The binder covered a mostly helical face of a type II toxin-antitoxin system RelE/ParE family toxin from Oceanospirillaceae. There, helices and an adjoining strand presented aromatic and aliphatic side chains, bordered by several arginines and a lysine. All structures and binding outcomes described here were computed predictions, and none was measured.

Target sequence: MTFALTISPAANNDLSDIYRYSAQQWGQRKARDYLDAIKDTFWRLVEQPHSGVLRPELLDSLLTDTRSLLVESHVIYYQIRANSVQIIRVLHARQDPGRHF

Starting minibinder, 92 residues: MDMTLEEEIRRARKKLKKLREFLDSDDDEDDFEREFQAFMHSIQIESTLRYLMRRLKEDDDDDDDDELRKELKELIKEFTKYDREIERRLAQ

The binder's second helix supplied most of the starting interface. Its F32, F36, F39 and I43 lay along a surface running from target Y19 and R20, past L15 and L35, to I7 and K39. Further along, binder E46, S47 and R50 gathered around target W43. The third helix approached target R32 through binder L90. This design was the first lead, and each variant was built on and compared with the lead of the time.

The F36L+R50F variant was predicted to bind far more weakly than the current lead. In the second helix, the smaller L36 kept target S16 and Y19 but no longer reached L15 and L35. Binder F50 stayed against target W43 and added V46, while binder E46 lost its hydrogen bond to W43. Poorer filling at position 36 was a plausible cause, although the pair did not isolate it.

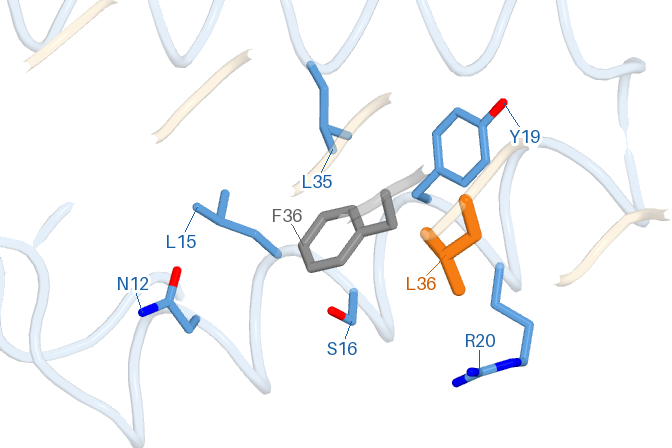
F36L is shown with target N12, L15, S16, Y19, R20 and L35, with the old side chain gray, the new one orange and target residues blue. Only one of the repeated predictions is pictured each time, with dashes for its possible hydrogen bonds; the description keeps to bonds found in a majority of the models.

Next came F36L+D83N+I86A, which greatly worsened modelled binding. No reliable pose emerged, so the new contacts could not be read. In the third helix, D83 had made no steady contact and I86 had only grazed target R32. Suspicion therefore fell again on F36L, without proof.

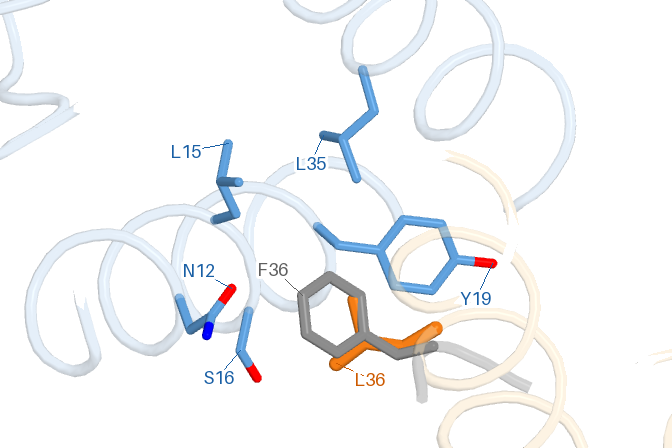
F36L is shown beside target N12, L15, S16, Y19 and L35.

For this binder, L90I helped predicted binding and was carried forward. The third-helix isoleucine kept the leucine's contact with target R32 and added Q28. Binder E87 gained a salt bridge to target R29, while binder R54 lost one to target E47. Branching closer to the backbone may have seated this helix better against the edge of the site.

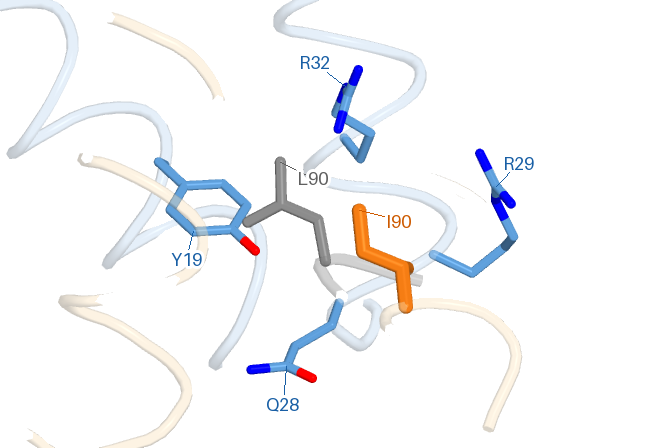
L90I is shown with target Y19, Q28, R29 and R32.

The flag on R50L+I86M was a predicted affinity loss. Binder L50 still lay against target W43 but could not form the salt bridge that R50 made with target E47 in this lead. M86, like I86, only brushed target R32. The newly gained contacts with target Q28 and R29 also disappeared, so either helix could have contributed.

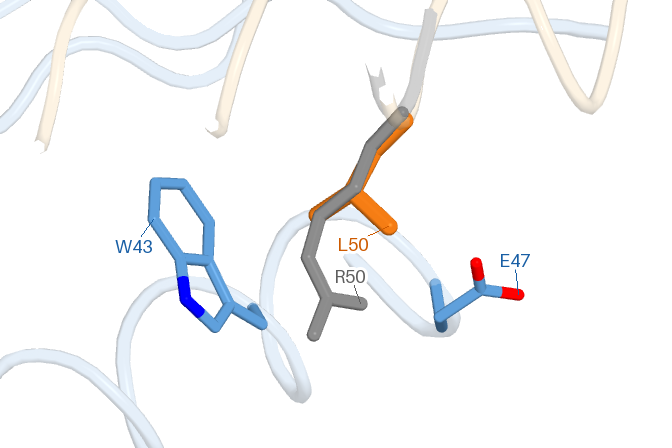
R50L is shown beside target W43 and E47.

M40T+I43W+S47Y weakened computed binding and shifted the pose. Binder position 40 traded packing against target L15 for a hydrogen bond to N12. The new tryptophan at 43 met target L35, K39 and F42 but left target W43, while binder Y47 spread across target F3, W43 and V46. Binder E46 lost its hydrogen bond to target W43. Two large rings may have been too much for the middle of the second helix.

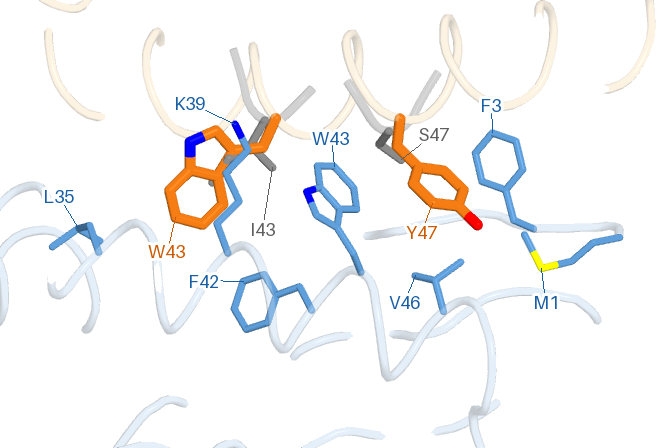
I43W and S47Y are shown with target residues including F3, L35, K39, F42, W43 and V46.

Introducing F36I was expected to lower binding. Like leucine, isoleucine kept target S16 and Y19 but lost L15 and L35, and an added contact with target R20 did not compensate. This single substitution supported the inference that the phenyl ring was needed to reach those two nonpolar side chains.

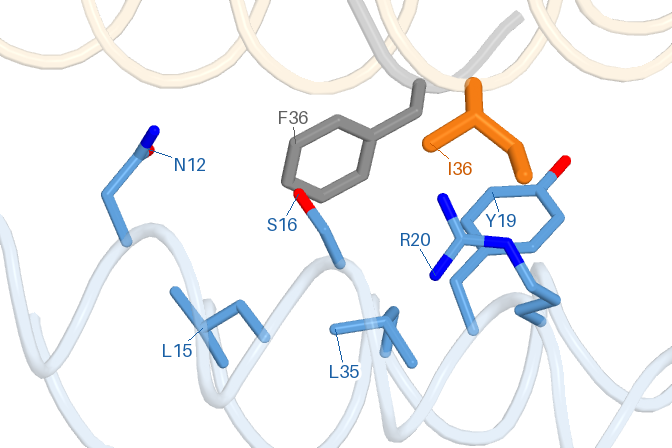
F36I is shown among target N12, L15, S16, Y19, R20 and L35.

The I86F variant was predicted to bind on par with the current lead and was not kept. Isoleucine had only grazed target R32, and phenylalanine found no steady partner. Elsewhere, target K39 exchanged its salt bridge with binder E46 for one with binder D83, among other gains and losses that apparently balanced.

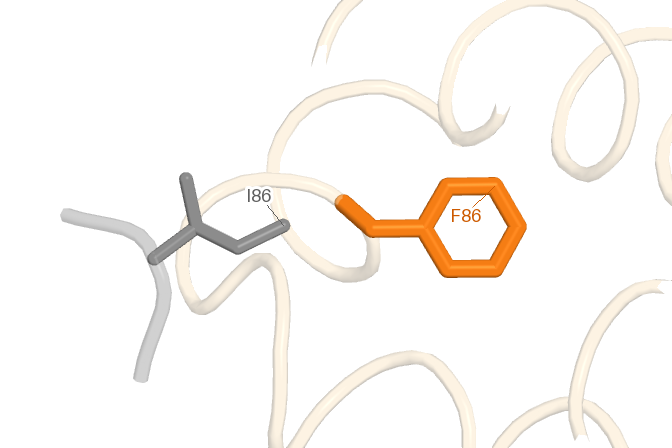
I86F is shown with the old binder laid onto the new pose and no target residue close enough to draw.

Then came S47Y, which sharply worsened predicted binding. Serine had rested against target W43. Tyrosine kept that contact, added target L5 and F42, and hydrogen-bonded to the W43 backbone. However, binder E46 lost its hydrogen bond to target W43, and binder D83 lost a salt bridge to target R32. The bulky ring seemed to disturb more than its extra contacts were worth.

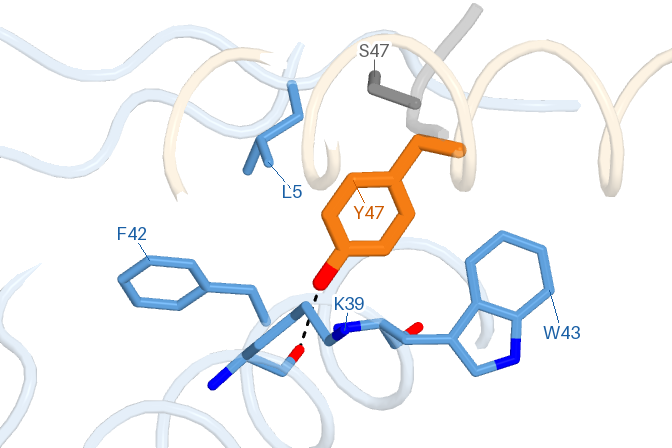
S47Y is shown with target L5, K39, F42 and W43.

For this binder, E46D+E87P severely hindered modelled binding. One carbon shorter than glutamate, D46 still touched target W43 but lost both the hydrogen bond to it and the salt bridge to target K39. P87 gave up the salt bridge to target R29, and proline may also have distorted the third helix. Either substitution could have been costly.

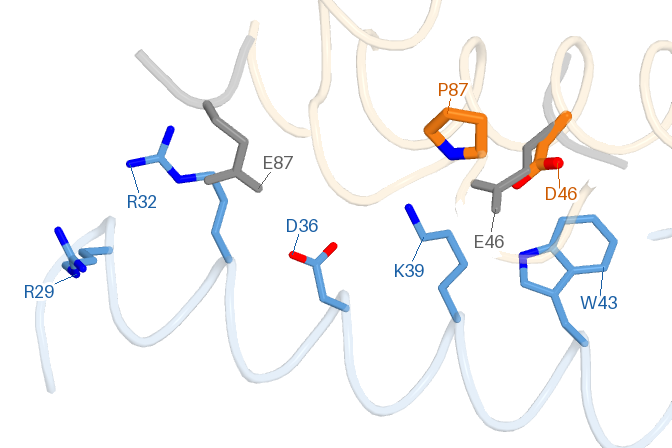
E46D and E87P are shown with target R29, R32, D36, K39 and W43.

The flag on E46K+Y51L+E58T was a computed drop in affinity. Reversing the charge at binder position 46 removed its polar bonds to target K39 and W43, leaving only packing. Near the end of the second helix, L51 kept target T2 and added A4, while T58 lost the hydrogen bond to T2. The result fitted a preference for glutamate at 46 without isolating it.

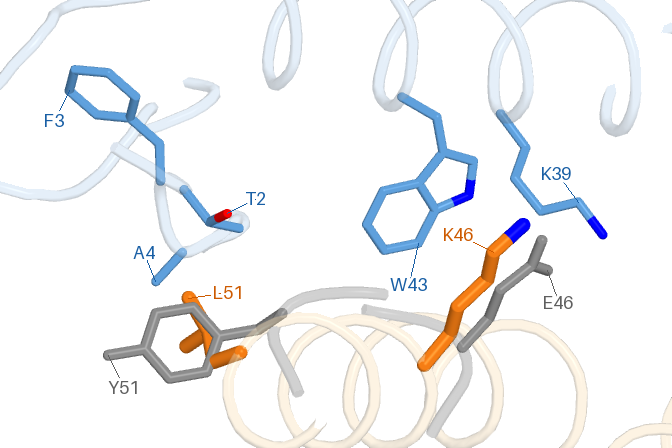
Y51L and E46K are shown with target T2, F3, A4, K39 and W43.

Introducing D31L+R50I+E87Y was predicted to lower binding greatly. Binder position 31 went from a glancing contact with target Q28 to no steady one. I50 kept target W43 but lost the salt bridge to E47, which binder R54 took over. Y87 exchanged the salt bridge to target R29 for packing against R32 and a hydrogen bond to D33. Removing acids near the arginine-rich border may have hurt, though the contacts did not clearly explain so large a loss.

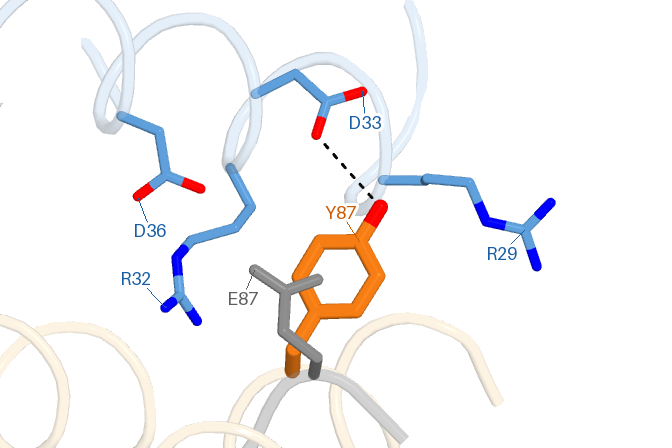
E87Y is shown beside target R29, R32, D33 and D36.

F32L+A91D strengthened predicted binding, and both substitutions joined L90I in the current lead. At the start of the second helix, F32 had contacted target Y19 and R20, whereas L32 settled against Y19, A23 and Q28. In the third helix, D91 turned alanine's faint contact with target R29 into a salt bridge. Binder D30 and E33 also paired with target R20. Better charge matching was a likely contributor, but the two substitutions were not tested separately.

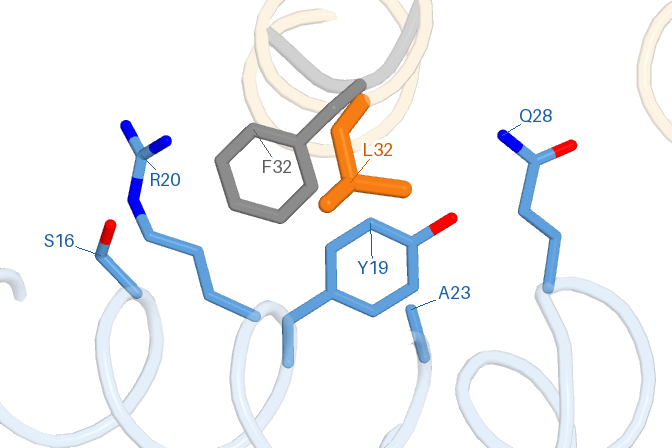
F32L is shown with target S16, Y19, R20, A23 and Q28.

The L32M+S47R+R54M variant was expected to bind far more weakly than the current lead. M32 kept target Y19 and A23 but traded Q28 for R20. R47 retained serine's contacts with target L5 and W43 and added a hydrogen bond to the L5 backbone. M54 gave up target E47 and a hydrogen bond to the M1 backbone, moving onto T2, while binder Y51, R55 and E58 all lost T2. Bulk at 47 and a loosened hold on the target's N-terminus were both plausible causes.

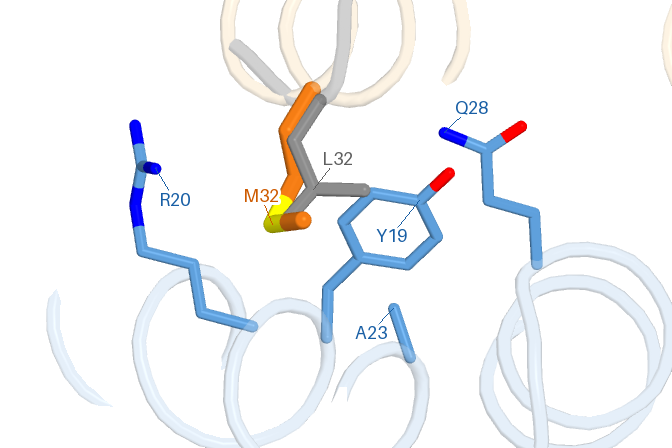
L32M is shown with target Y19, R20, A23 and Q28.

Next was F39W+I43L+I86F, which left modelled binding about the same and was not kept. Binder W39 retained the phenylalanine's contacts, reached target L15 and hydrogen-bonded to D36. L43 added target F42 and W43 to I7 and K39, while F86 again found no steady partner. Binder E87 lost its salt bridges to target R29 and R32, which may have offset the gains.

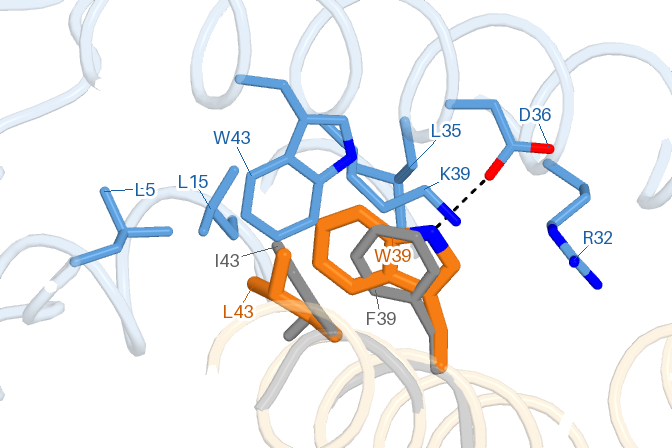
F39W and I43L are shown with target L5, L15, R32, L35, D36, K39 and W43.

For this binder, F39W+S42L+E87D helped predicted binding, and all three were carried forward. W39 again added target L15 and a hydrogen bond to D36, which an indole can donate and a phenyl ring cannot. L42 only skimmed target R32, where serine had had no steady contact. The shorter D87 lost the salt bridge to target R32 but kept the one to R29, added a backbone hydrogen bond with R29, and no longer sat near the like charge of target D36. Fuller packing and less repulsion may have acted together.

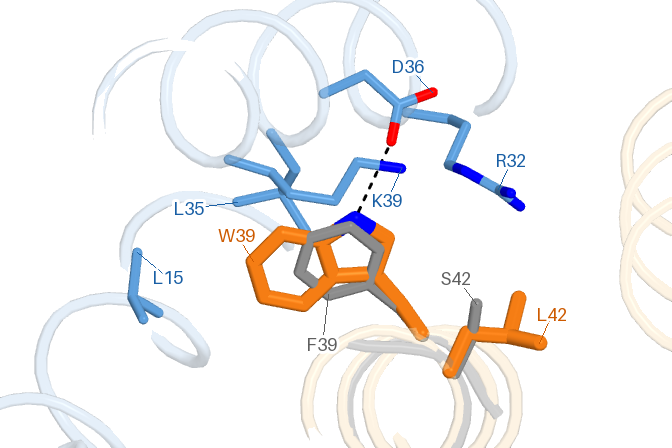
F39W and S42L are shown with target L15, R32, L35, D36 and K39.

The flag on R55M was no appreciable change in predicted affinity, so the lead kept its arginine. Late in the second helix, R55 had rested against target T2, and methionine only brushed it. This peripheral contact appeared to contribute little.

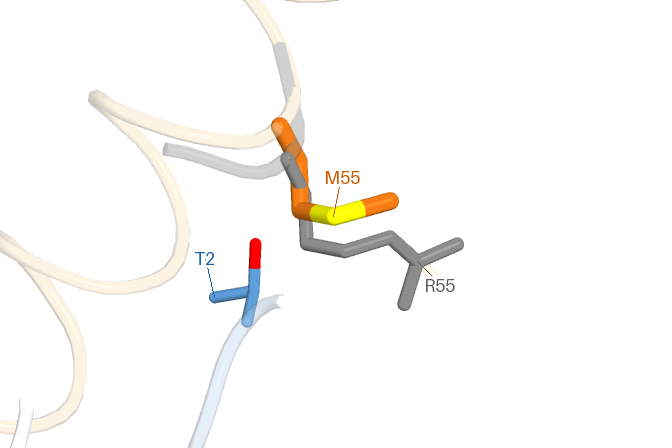
R55M is shown beside target T2.

D2E+E58R left computed binding essentially unchanged and was not adopted. In the binder's N-terminal loop, E2 lost a marginal contact with target N83. R58 gave up glutamate's hydrogen bond to target T2, suggesting that this bond was dispensable.

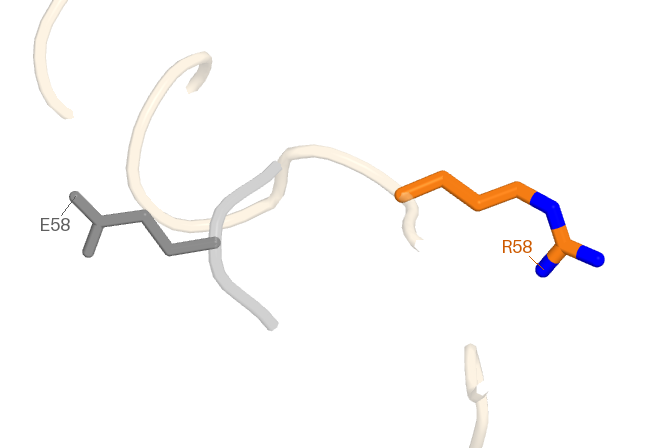
E58R is shown with the old binder laid onto the new pose and no target residue near enough to draw.

Introducing E46R+R50E+E58R was expected to lower binding. R46 still lay against target W43 but lost the hydrogen bond and put a positive charge beside target K39, where a salt bridge had been. E50 lost target W43, and R58 again lost T2. Since E58R had been tolerated in the previous variant, the reversals at 46 and 50 were the likelier causes.

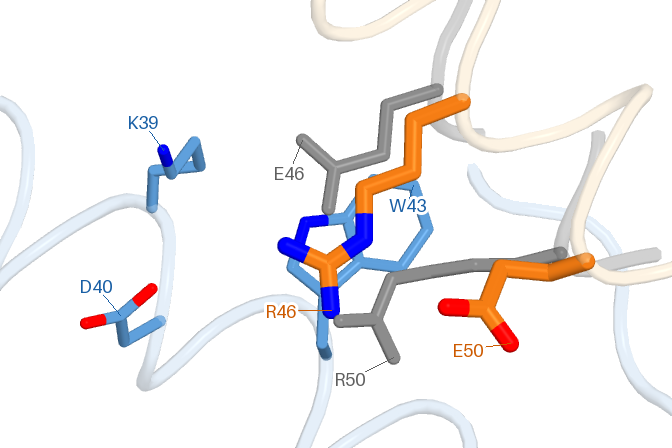
E46R and R50E are shown with target K39, D40 and W43.

The best design overall carried F32L+F39W+S42L+E87D+L90I+A91D. It was predicted to bind far better than the starting design, and its interface was modelled with confidence.

Final sequence: MDMTLEEEIRRARKKLKKLREFLDSDDDEDDLEREFQAWMHLIQIESTLRYLMRRLKEDDDDDDDDELRKELKELIKEFTKYDREIDRRIDQ

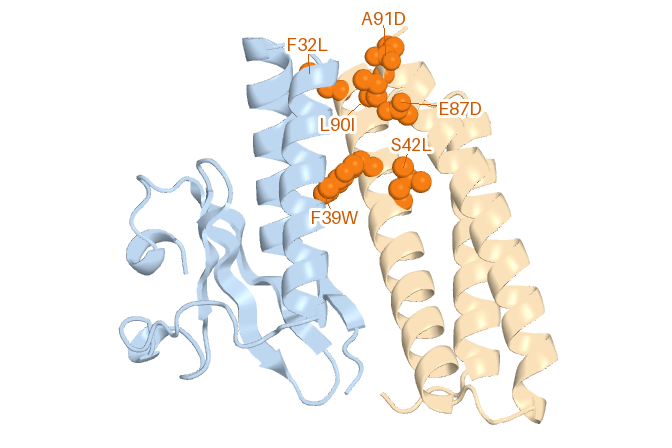
The final complex is shown with the target pale blue, the binder pale orange and the side chains that differ from the start as orange spheres.

The predictions favored a nonpolar stripe along the binder's second helix: L32 against target Y19 and A23, F36 reaching target L15 and L35, W39 packing beside it and bonding to target D36, and a medium aliphatic residue at 43. Around target W43, they favored glutamate at binder position 46, which also paired with target K39, a small residue at 47 and arginine at 50. At the border, they favored I90 against target Q28, and acids at binder positions 30, 83, 87 and 91 facing target R20, R29 and R32. Of these preferences, only those at 36, 47 and 90 were tested by single substitutions.

The predictions disfavored smaller aliphatic residues at binder position 36 and bulk at 47. They also disfavored every combination that replaced E46 or R50, or put proline or tyrosine at 87. Binder positions 2, 55, 58 and 86 tolerated some change, and extra contacts alone did not ensure better predicted binding.